Designing a nanobody against a Microbacterium DUF86 protein

The target is a DUF86 domain-containing protein from an unclassified Microbacterium, or possibly one domain of it: MTRAPRDRLLDMLASCDAIADHINRDDTDEGILFDALRMRLLEIGEAAKDLPTGLTDTEPEIPWSMIIRTRDRLAHHYFDTTHAIVFEAAHHEVPVLAQAVHRMLAVLDEA

The binder starts as this nanobody: QVQLVESGGGLVQPGRSLRLSCAASGYTLSDSYTAWYRQAPGKQRELVASIDPFGDTDYADSVKGRFTISRDNGKNTVYLQMNSLKPEDTAVYYCNVLARNYWGQGTQVTVSS

Modelled complex:
Amino acid sequence: MTRAPRDRLLDMLASCDAIADHINRDDTDEGILFDALRMRLLEIGEAAKDLPTGLTDTEPEIPWSMIIRTRDRLAHHYFDTTHAIVFEAAHHEVPVLAQAVHRMLAVLDEA
Amino acid sequence: QVQLVESGGGLVQPGRSLRLSCAASGYTLSDSYTAWYRQAPGKQRELVASIDPFGDTDYADSVKGRFTISRDNGKNTVYLQMNSLKPEDTAVYYCNVLARNYWGQGTQVTVSS
Repeated sequence: MTRAPRDRLLDMLASCDAIADHINRDDTDEGILFDALRMRLLEIGEAAKDLPTGLTDTEPEIPWSMIIRTRDRLAHHYFDTTHAIVFEAAHHEVPVLAQAVHRMLAVLDEA
Repeated sequence: QVQLVESGGGLVQPGRSLRLSCAASGYTLSDSYTAWYRQAPGKQRELVASIDPFGDTDYADSVKGRFTISRDNGKNTVYLQMNSLKPEDTAVYYCNVLARNYWGQGTQVTVSS
């Protein structure tokens, strides 16, 4: 069964929430933390991949094509990815996306 | 505090070129996605070009081959080189940095004979 757009948004939000939880832990090895954050970012890109344009158009300030390609880019640049890029995304970009996903869920629930 | 300053817009004839600049302060542009958007009168804002932390770029089909986004990390500035401008490129162009949900004030580009 194909995943519905609402389920994809919930998957994205779950990954965003997991990122917030990972960051708030102070008992995790930095290498494990980096890998965990990277995995969540990959999941976000995968979940966003097939979102319908009617839904992504409600959040036009989010660079959806780049978010989708981040999954593929992180896979191709595994050894080139710096901690700074992943940690910047986790601390600052993901919260912006999470707020947008919440608004998109509200749009679906009102329809 | 993040500030984005856009410049380089103007009135030009079709076929000419313009270079837009987006200078950032309070933020390192190479750490996040930066994009150029445009909004023509009566139209929705549309993505024109984007650049990611790895330097990879993406373009709308309508500008592919004519526009080039680039980043100068030393000046903390993102550029949009717009060649072979057409009347349909007329719009207000905006710079956006995802990590801070910041938008510039916009710069007007008008392509008219």

The site is mostly helical. It includes the target's Pro60 to Pro63 loop, nonpolar Met66, Ile85 and Val96, basic Arg69 and Arg73, and acidic Glu88 and Glu93. Numbering is sequential along each chain and follows no antibody scheme. All structures and outcomes here are computed, not measured. Each trial mutates the parent sequence, meaning the best binder so far.

What happens with Asp52Asn and Pro53Gly in CDR2? Asp52 packs against target Met66 and forms a salt bridge with Arg73, while Pro53 rests on target Ile85.

The variant far outperforms the start in silico and becomes the parent sequence. Asn52 keeps the methionine contact without the bridge, Gly53 only grazes target Ile85, and binder Asp31 now reaches target Ala84 and Ile85. A more flexible loop may let the binder settle differently, though neither mutation can be credited alone.

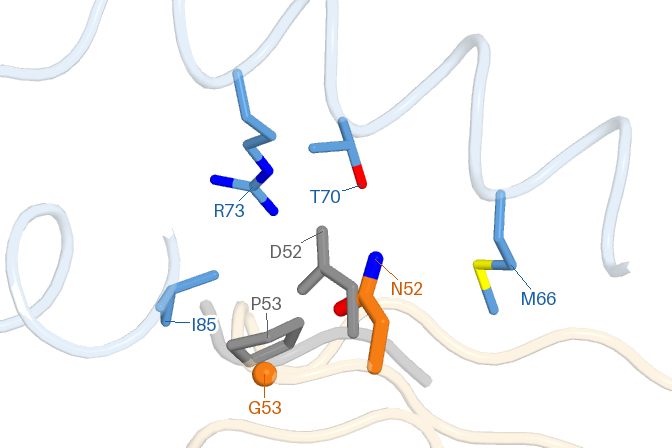
Asp52Asn and Pro53Gly, with old side chains gray, new ones orange, and target Met66, Arg73 and Ile85 blue. These views use one predicted model apiece and draw its polar contacts as dashes; the text goes by what most predictions agree on, which may be fewer bonds.

How do Asp56Tyr and Ala99His fare? Asp56 touches target Met66 and Arg69 and pairs with Arg73, and Ala99 lies against target His92.

Together they are predicted to be severely damaging. The binder cannot be placed reliably, so lost charge pairing and crowding by the larger rings are only possible explanations.

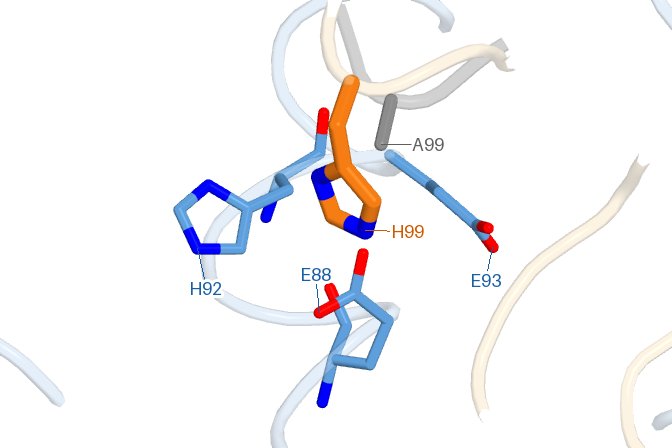
Ala99His overlaid on the parent's pose, near target Glu88, His92 and Glu93.

What follows from Ser32Gly and Tyr33Gly in CDR1? Ser32 contacts target Glu88. Tyr33 covers target Pro63 and Met66 and makes a backbone hydrogen bond to Glu93.

This variant underperforms badly in silico, with no dependable binding geometry. Adjacent glycines remove packing surface and probably loosen the loop.

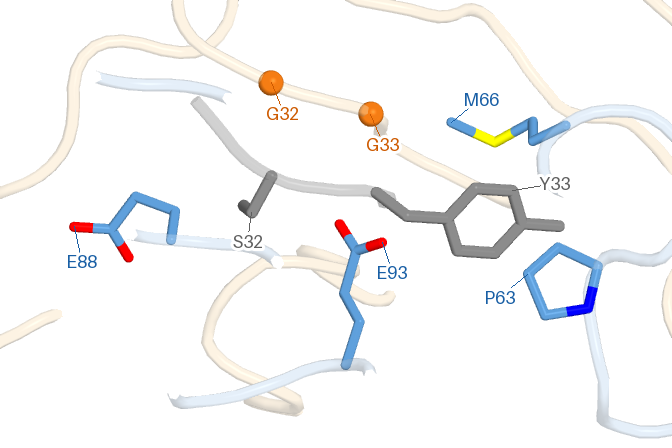
Ser32Gly and Tyr33Gly with target Pro63, Met66, Glu88 and Glu93.

Tyr27 packs against and hydrogen-bonds to target Glu88, while Gly53 just brushes target Ile85. What do Tyr27Trp and Gly53Lys do?

They are predicted to be highly damaging and leave the binder's placement uncertain. Tryptophan lacks the tyrosine hydroxyl, and lysine may fit poorly beside a nonpolar patch.

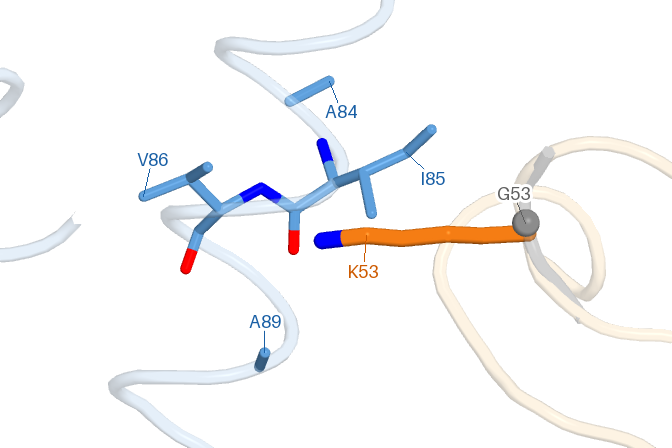
Gly53Lys overlaid on the parent's pose, near target Ala84, Ile85 and Ala89.

What about Tyr33Asp with Ile51Val? Tyr33 sits on target Pro63 and Met66, whereas Ile51 hardly reaches that methionine.

The pair underperforms by a wide margin in silico, and no reliable complex emerges. A charge against nonpolar surface is a likely cost, although the valine may contribute.

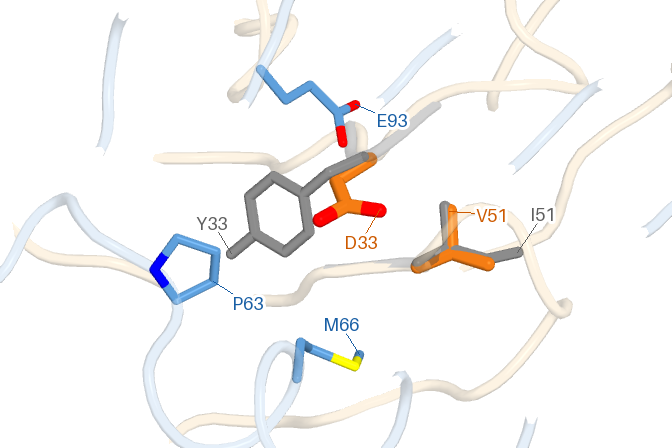
Tyr33Asp and Ile51Val overlaid on the parent's pose, near target Pro63, Met66 and Glu93.

Asp56 pairs with target Arg73, and the backbone of Thr57 hydrogen-bonds to target Arg69. How does the binder respond to Asp56Ser and Thr57Ser?

The change is predicted to be very damaging, with no trustworthy structure to inspect. Serine is polar but uncharged, so it may be a poor substitute for aspartate beside these arginines.

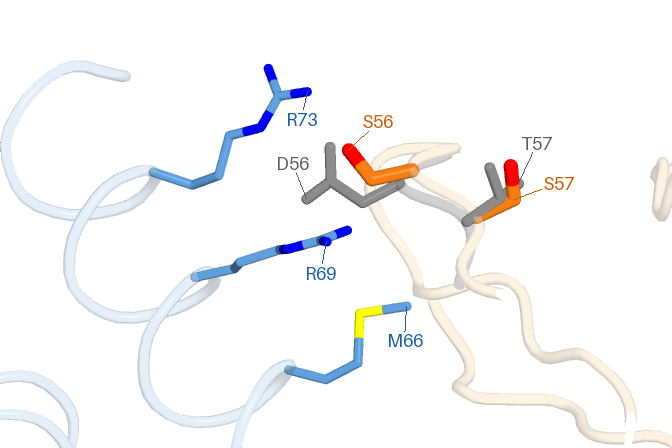
Asp56Ser and Thr57Ser overlaid on the parent's pose, near target Met66, Arg69 and Arg73.

What if Tyr27Trp comes with Gly53Tyr? The parent's Tyr27 bonds to target Glu88, and its Gly53 skims target Ile85.

In silico, this trial greatly underperforms the parent sequence. Tyr53 packs against target Ile85 and hydrogen-bonds to Glu93, but Trp27 finds no stable partner, and binder residues 31 to 33 each lose a contact. The disturbance to CDR1 seems to outweigh the gains.

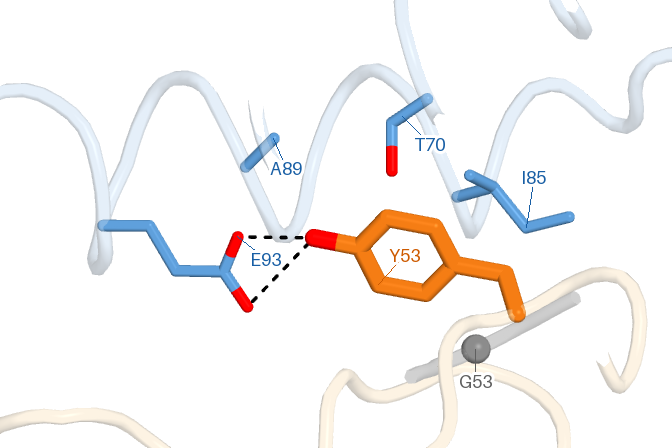
Gly53Tyr with target Thr70, Ile85, Ala89 and Glu93.

Phe54 nestles among target Thr70, Arg73 and Ile85, and Thr57 holds target Arg69 through its backbone. What comes of Phe54Arg and Thr57Leu?

These mutations are predicted to be strongly damaging, and the binding mode is unresolved. A plausible cause is the exchange of a well-packed ring for a positive charge near the target's arginines.

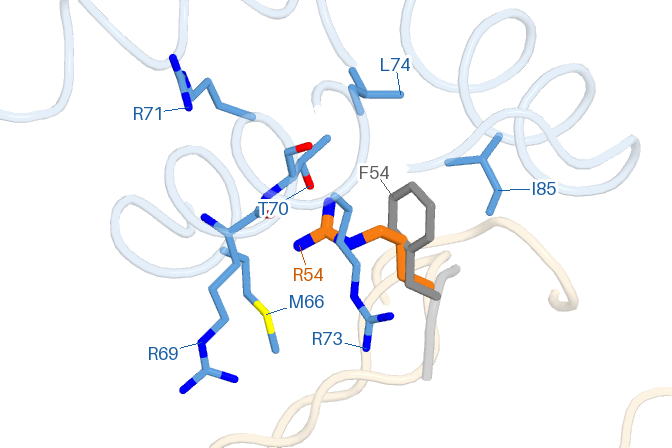
Phe54Arg overlaid on the parent's pose, near target Arg69, Thr70, Arg73 and Ile85.

How do Asp31Asn and Arg100Gly compare with the parent sequence? Asp31 touches target Ala84, Ile85 and Glu88, and Arg100 in CDR3 leans on target His92.

The combination is predicted to be advantageous, and both mutations are carried forward. Asn31 keeps the same neighbors, while Gly100 forms a main-chain hydrogen bond with the backbone of target His92. The benefit could come from that bond, from less repulsion beside target Glu88, or both.

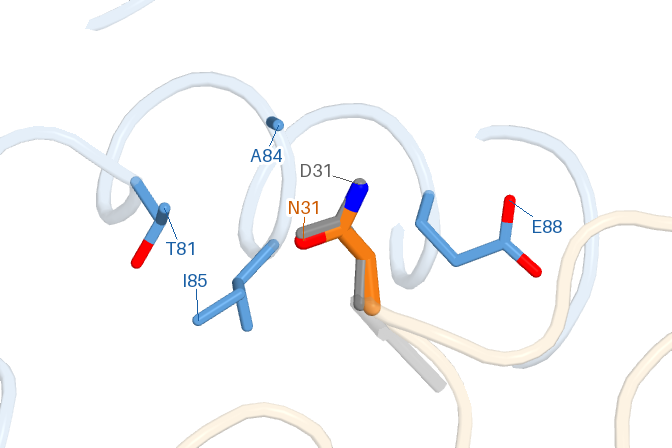
Asp31Asn with target Thr81, Ala84, Ile85 and Glu88.

Asp56 still bridges to target Arg73, and Thr57 still bonds to target Arg69. What is the effect of Asp56Asn and Thr57Val?

The variant underperforms heavily in silico and cannot be positioned with confidence. Both swaps roughly preserve shape, which suggests that the charge at 56, the hydroxyl at 57, or both matter.

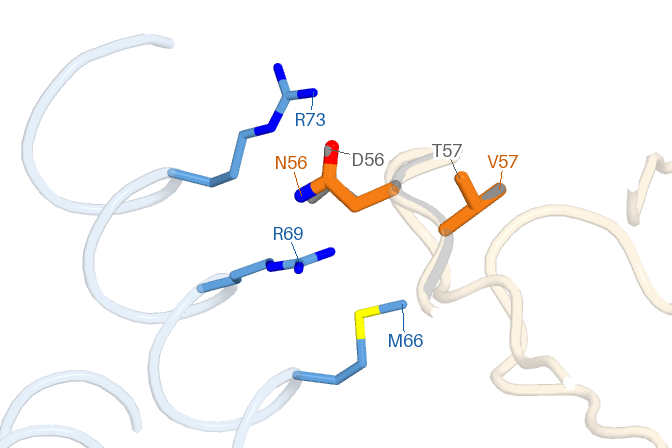
Asp56Asn and Thr57Val overlaid on the parent's pose, near target Met66, Arg69 and Arg73.

What do Asp58Gly and Leu98Lys bring? Asp58 hydrogen-bonds to target Ser65 and pairs with Arg69, while Leu98 lies among target Pro63, Glu93 and Val96.

They are predicted to be deeply damaging, with no convincing bound arrangement. Glycine cannot make the aspartate's side-chain bonds, and lysine may be costly to bury even near a glutamate.

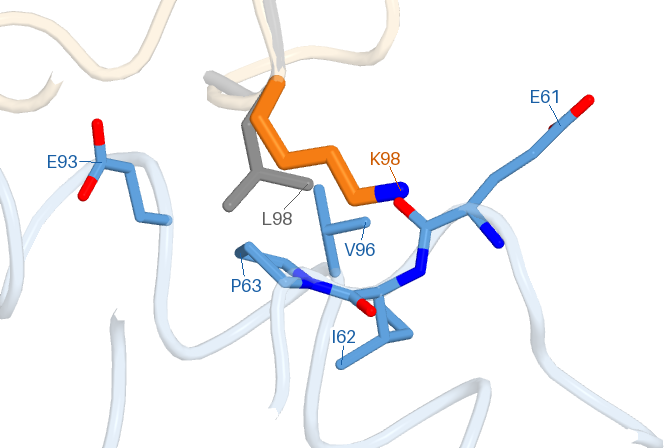
Leu98Lys overlaid on the parent's pose, near target Pro63, Glu93 and Val96.

Asn52 rests on target Met66, and Asn101 scarcely meets target Val96. Where do Asn52Asp and Asn101Arg lead?

The result underperforms sharply in silico, despite new salt bridges from Asp52 to target Arg73 and from Arg101 to target Glu61. Binder Asp56 loses its bridge, and Thr57 and Gly100 lose their backbone hydrogen bonds. Arg101 also approaches the target's Arg103, so repulsion may add to those losses.

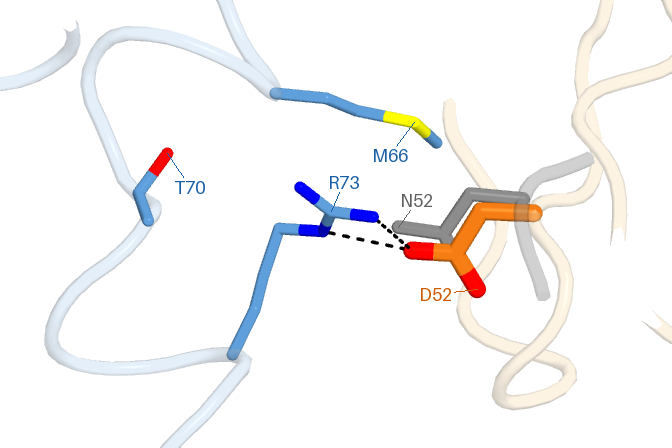
Asn52Asp with target Met66, Thr70 and Arg73.

What happens when Asn52Asp is joined by Tyr33Ile and Leu98Phe? Asn52 touches target Met66, Tyr33 covers target Pro63 and Met66, and Leu98 meets target Pro63, Glu93 and Val96.

This variant outperforms the parent sequence in silico and replaces it. Phe98 keeps the leucine's contacts and extends to target Ile62 and Ile67. Ile33 preserves the tyrosine's packing partners and backbone bond. Asp52 takes over the bridge to target Arg73 from Asp56, while binder Thr57 loses its hydrogen bond. Fuller nonpolar packing is a reasonable explanation, though this trial cannot separate the mutations.

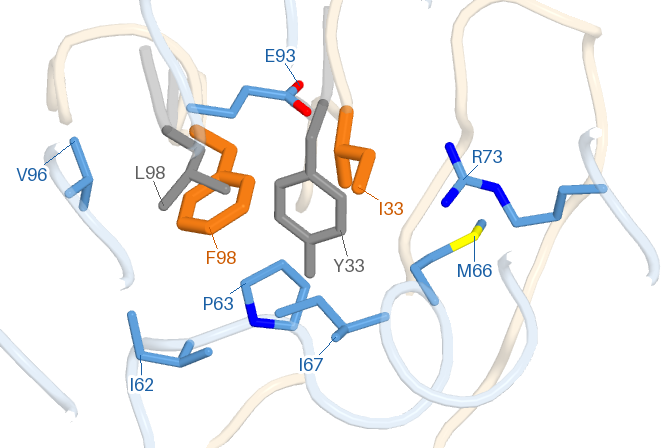
Leu98Phe and Tyr33Ile with target Ile62, Pro63, Met66, Ile67 and Val96.

What if Ile33Tyr and Phe98Leu restore the earlier residues while Asp52 stays? Ile33 lies on target Pro63 and Met66, and Phe98 spans target Ile62, Pro63, Ile67, Glu93 and Val96.

The reversal is predicted to be very damaging. Leu98 falls short of target Ile62 and Ile67, binder Ser32 loses its bond to target Glu93, and framework packing on target Pro60 and Glu61 recedes. This supports Ile33 and Phe98 as a pair, rather than Asp52 alone, as the source of the previous gain.

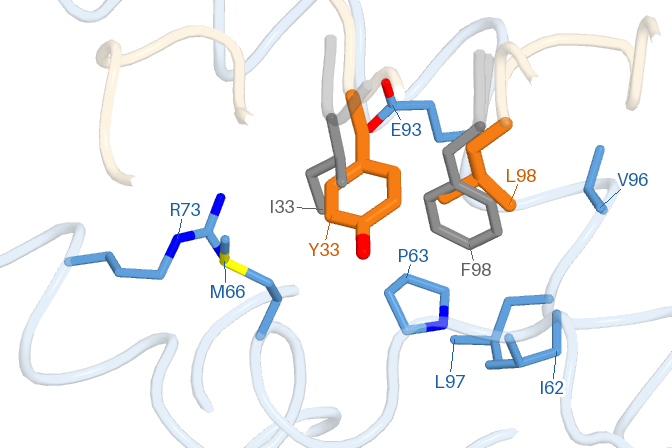
Phe98Leu and Ile33Tyr with target Ile62, Pro63, Met66 and Val96.

Asp52 pairs with target Arg73, and Phe54 now contacts target Arg73, Leu74, His77, Thr81, Thr82 and Ile85. How do Asp52Gln and Phe54Gln perform?

They underperform greatly in silico, leaving no well-defined complex. Since neutral asparagine serves at 52 in earlier parents, losing the ring is the likelier problem, though glutamine's extra length at 52 could also hurt.

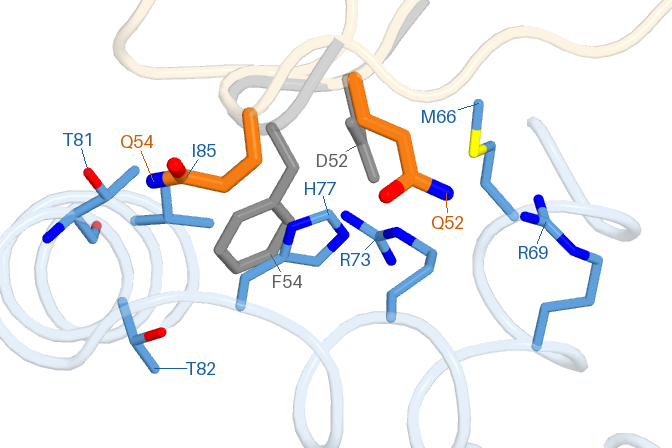
Asp52Gln and Phe54Gln overlaid on the parent's pose, near target Met66, Arg73, His77 and Ile85.

What results from Asp58Val and Ala99Lys? Asp58 bonds to target Ser65 and Arg69, and Ala99 tucks against target Glu88 and His92.

The pair is predicted to be severely damaging, and its contacts cannot be read reliably. Valine offers no partner for the arginine, and lysine may be too long for the alanine's space.

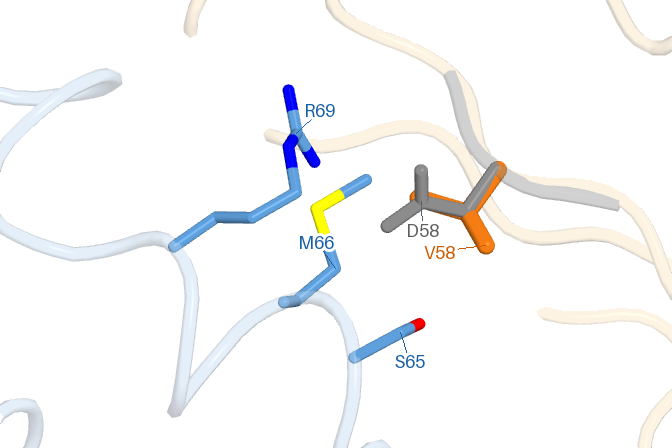
Asp58Val overlaid on the parent's pose, near target Ser65, Met66 and Arg69.

Asn31 touches target Glu88, and Phe98 fills the patch around target Ile62, Ile67 and Val96. What do Asn31Asp and Phe98Val change?

In silico, the variant falls far below the parent sequence, underperforming without a settled binding mode. Valine is probably too short to span the patch, and aspartate returns a negative charge beside a glutamate.

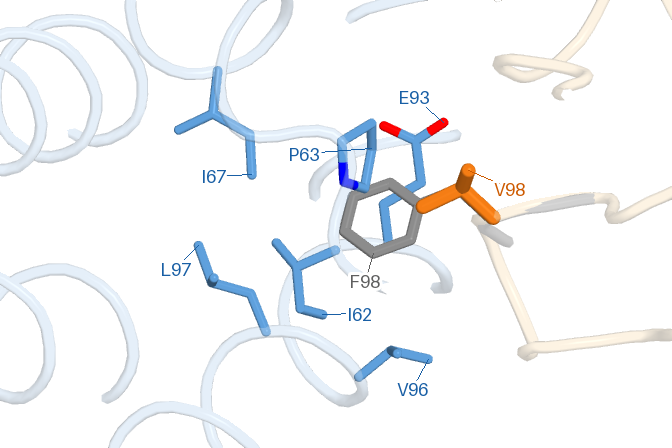
Phe98Val overlaid on the parent's pose, near target Ile62, Pro63, Ile67 and Val96.

The best design overall carries Asp31Asn, Tyr33Ile, Pro53Gly, Leu98Phe and Arg100Gly, with position 52 back at aspartate. It far outperforms the start in silico, and its interface is predicted with confidence.

Its sequence is: QVQLVESGGGLVQPGRSLRLSCAASGYTLSNSITAWYRQAPGKQRELVASIDGFGDTDYADSVKGRFTISRDNGKNTVYLQMNSLKPEDTAVYYCNVFAGNYWGQGTQVTVSS

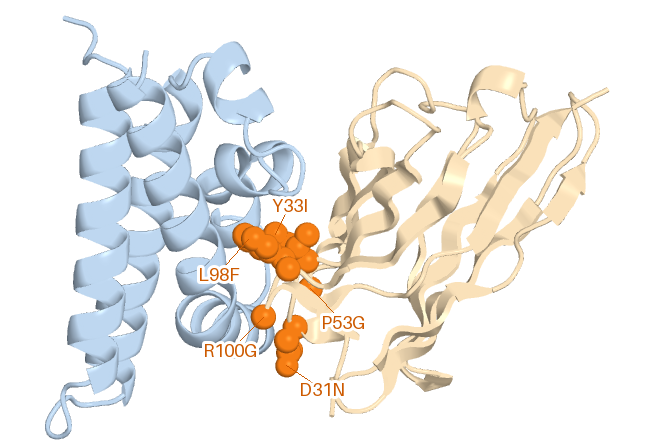
The final complex, with the target pale blue, the binder pale orange, and side chains that differ from the start as orange spheres.

For this target, the predictions favor nonpolar packing bordered by matched polar groups. The binder's Ile33 and Phe98 together cover the patch around target Pro63, and Phe54 lies between target Arg73 and Ile85. Aspartates at 56 and 58 suit the region around target Arg69 and Arg73, while 52 can be aspartate or asparagine depending on the other residues. Tyr27 and neutral Asn31 face target Glu88, Ser32 bonds to target Glu93, and framework Tyr37, Arg45 and Trp103 surround target Glu61. Small residues are favored at 53, 99 and 100.

The predictions disfavor shrinking or charging the nonpolar side chains now at 33, 54 and 98, removing the acids at 56 and 58, adding bulk at 27, 53 or 99, and gaining a salt bridge at the expense of existing bonds with no wider packing benefit. Every trial combines mutations, so these preferences at single positions remain inferences.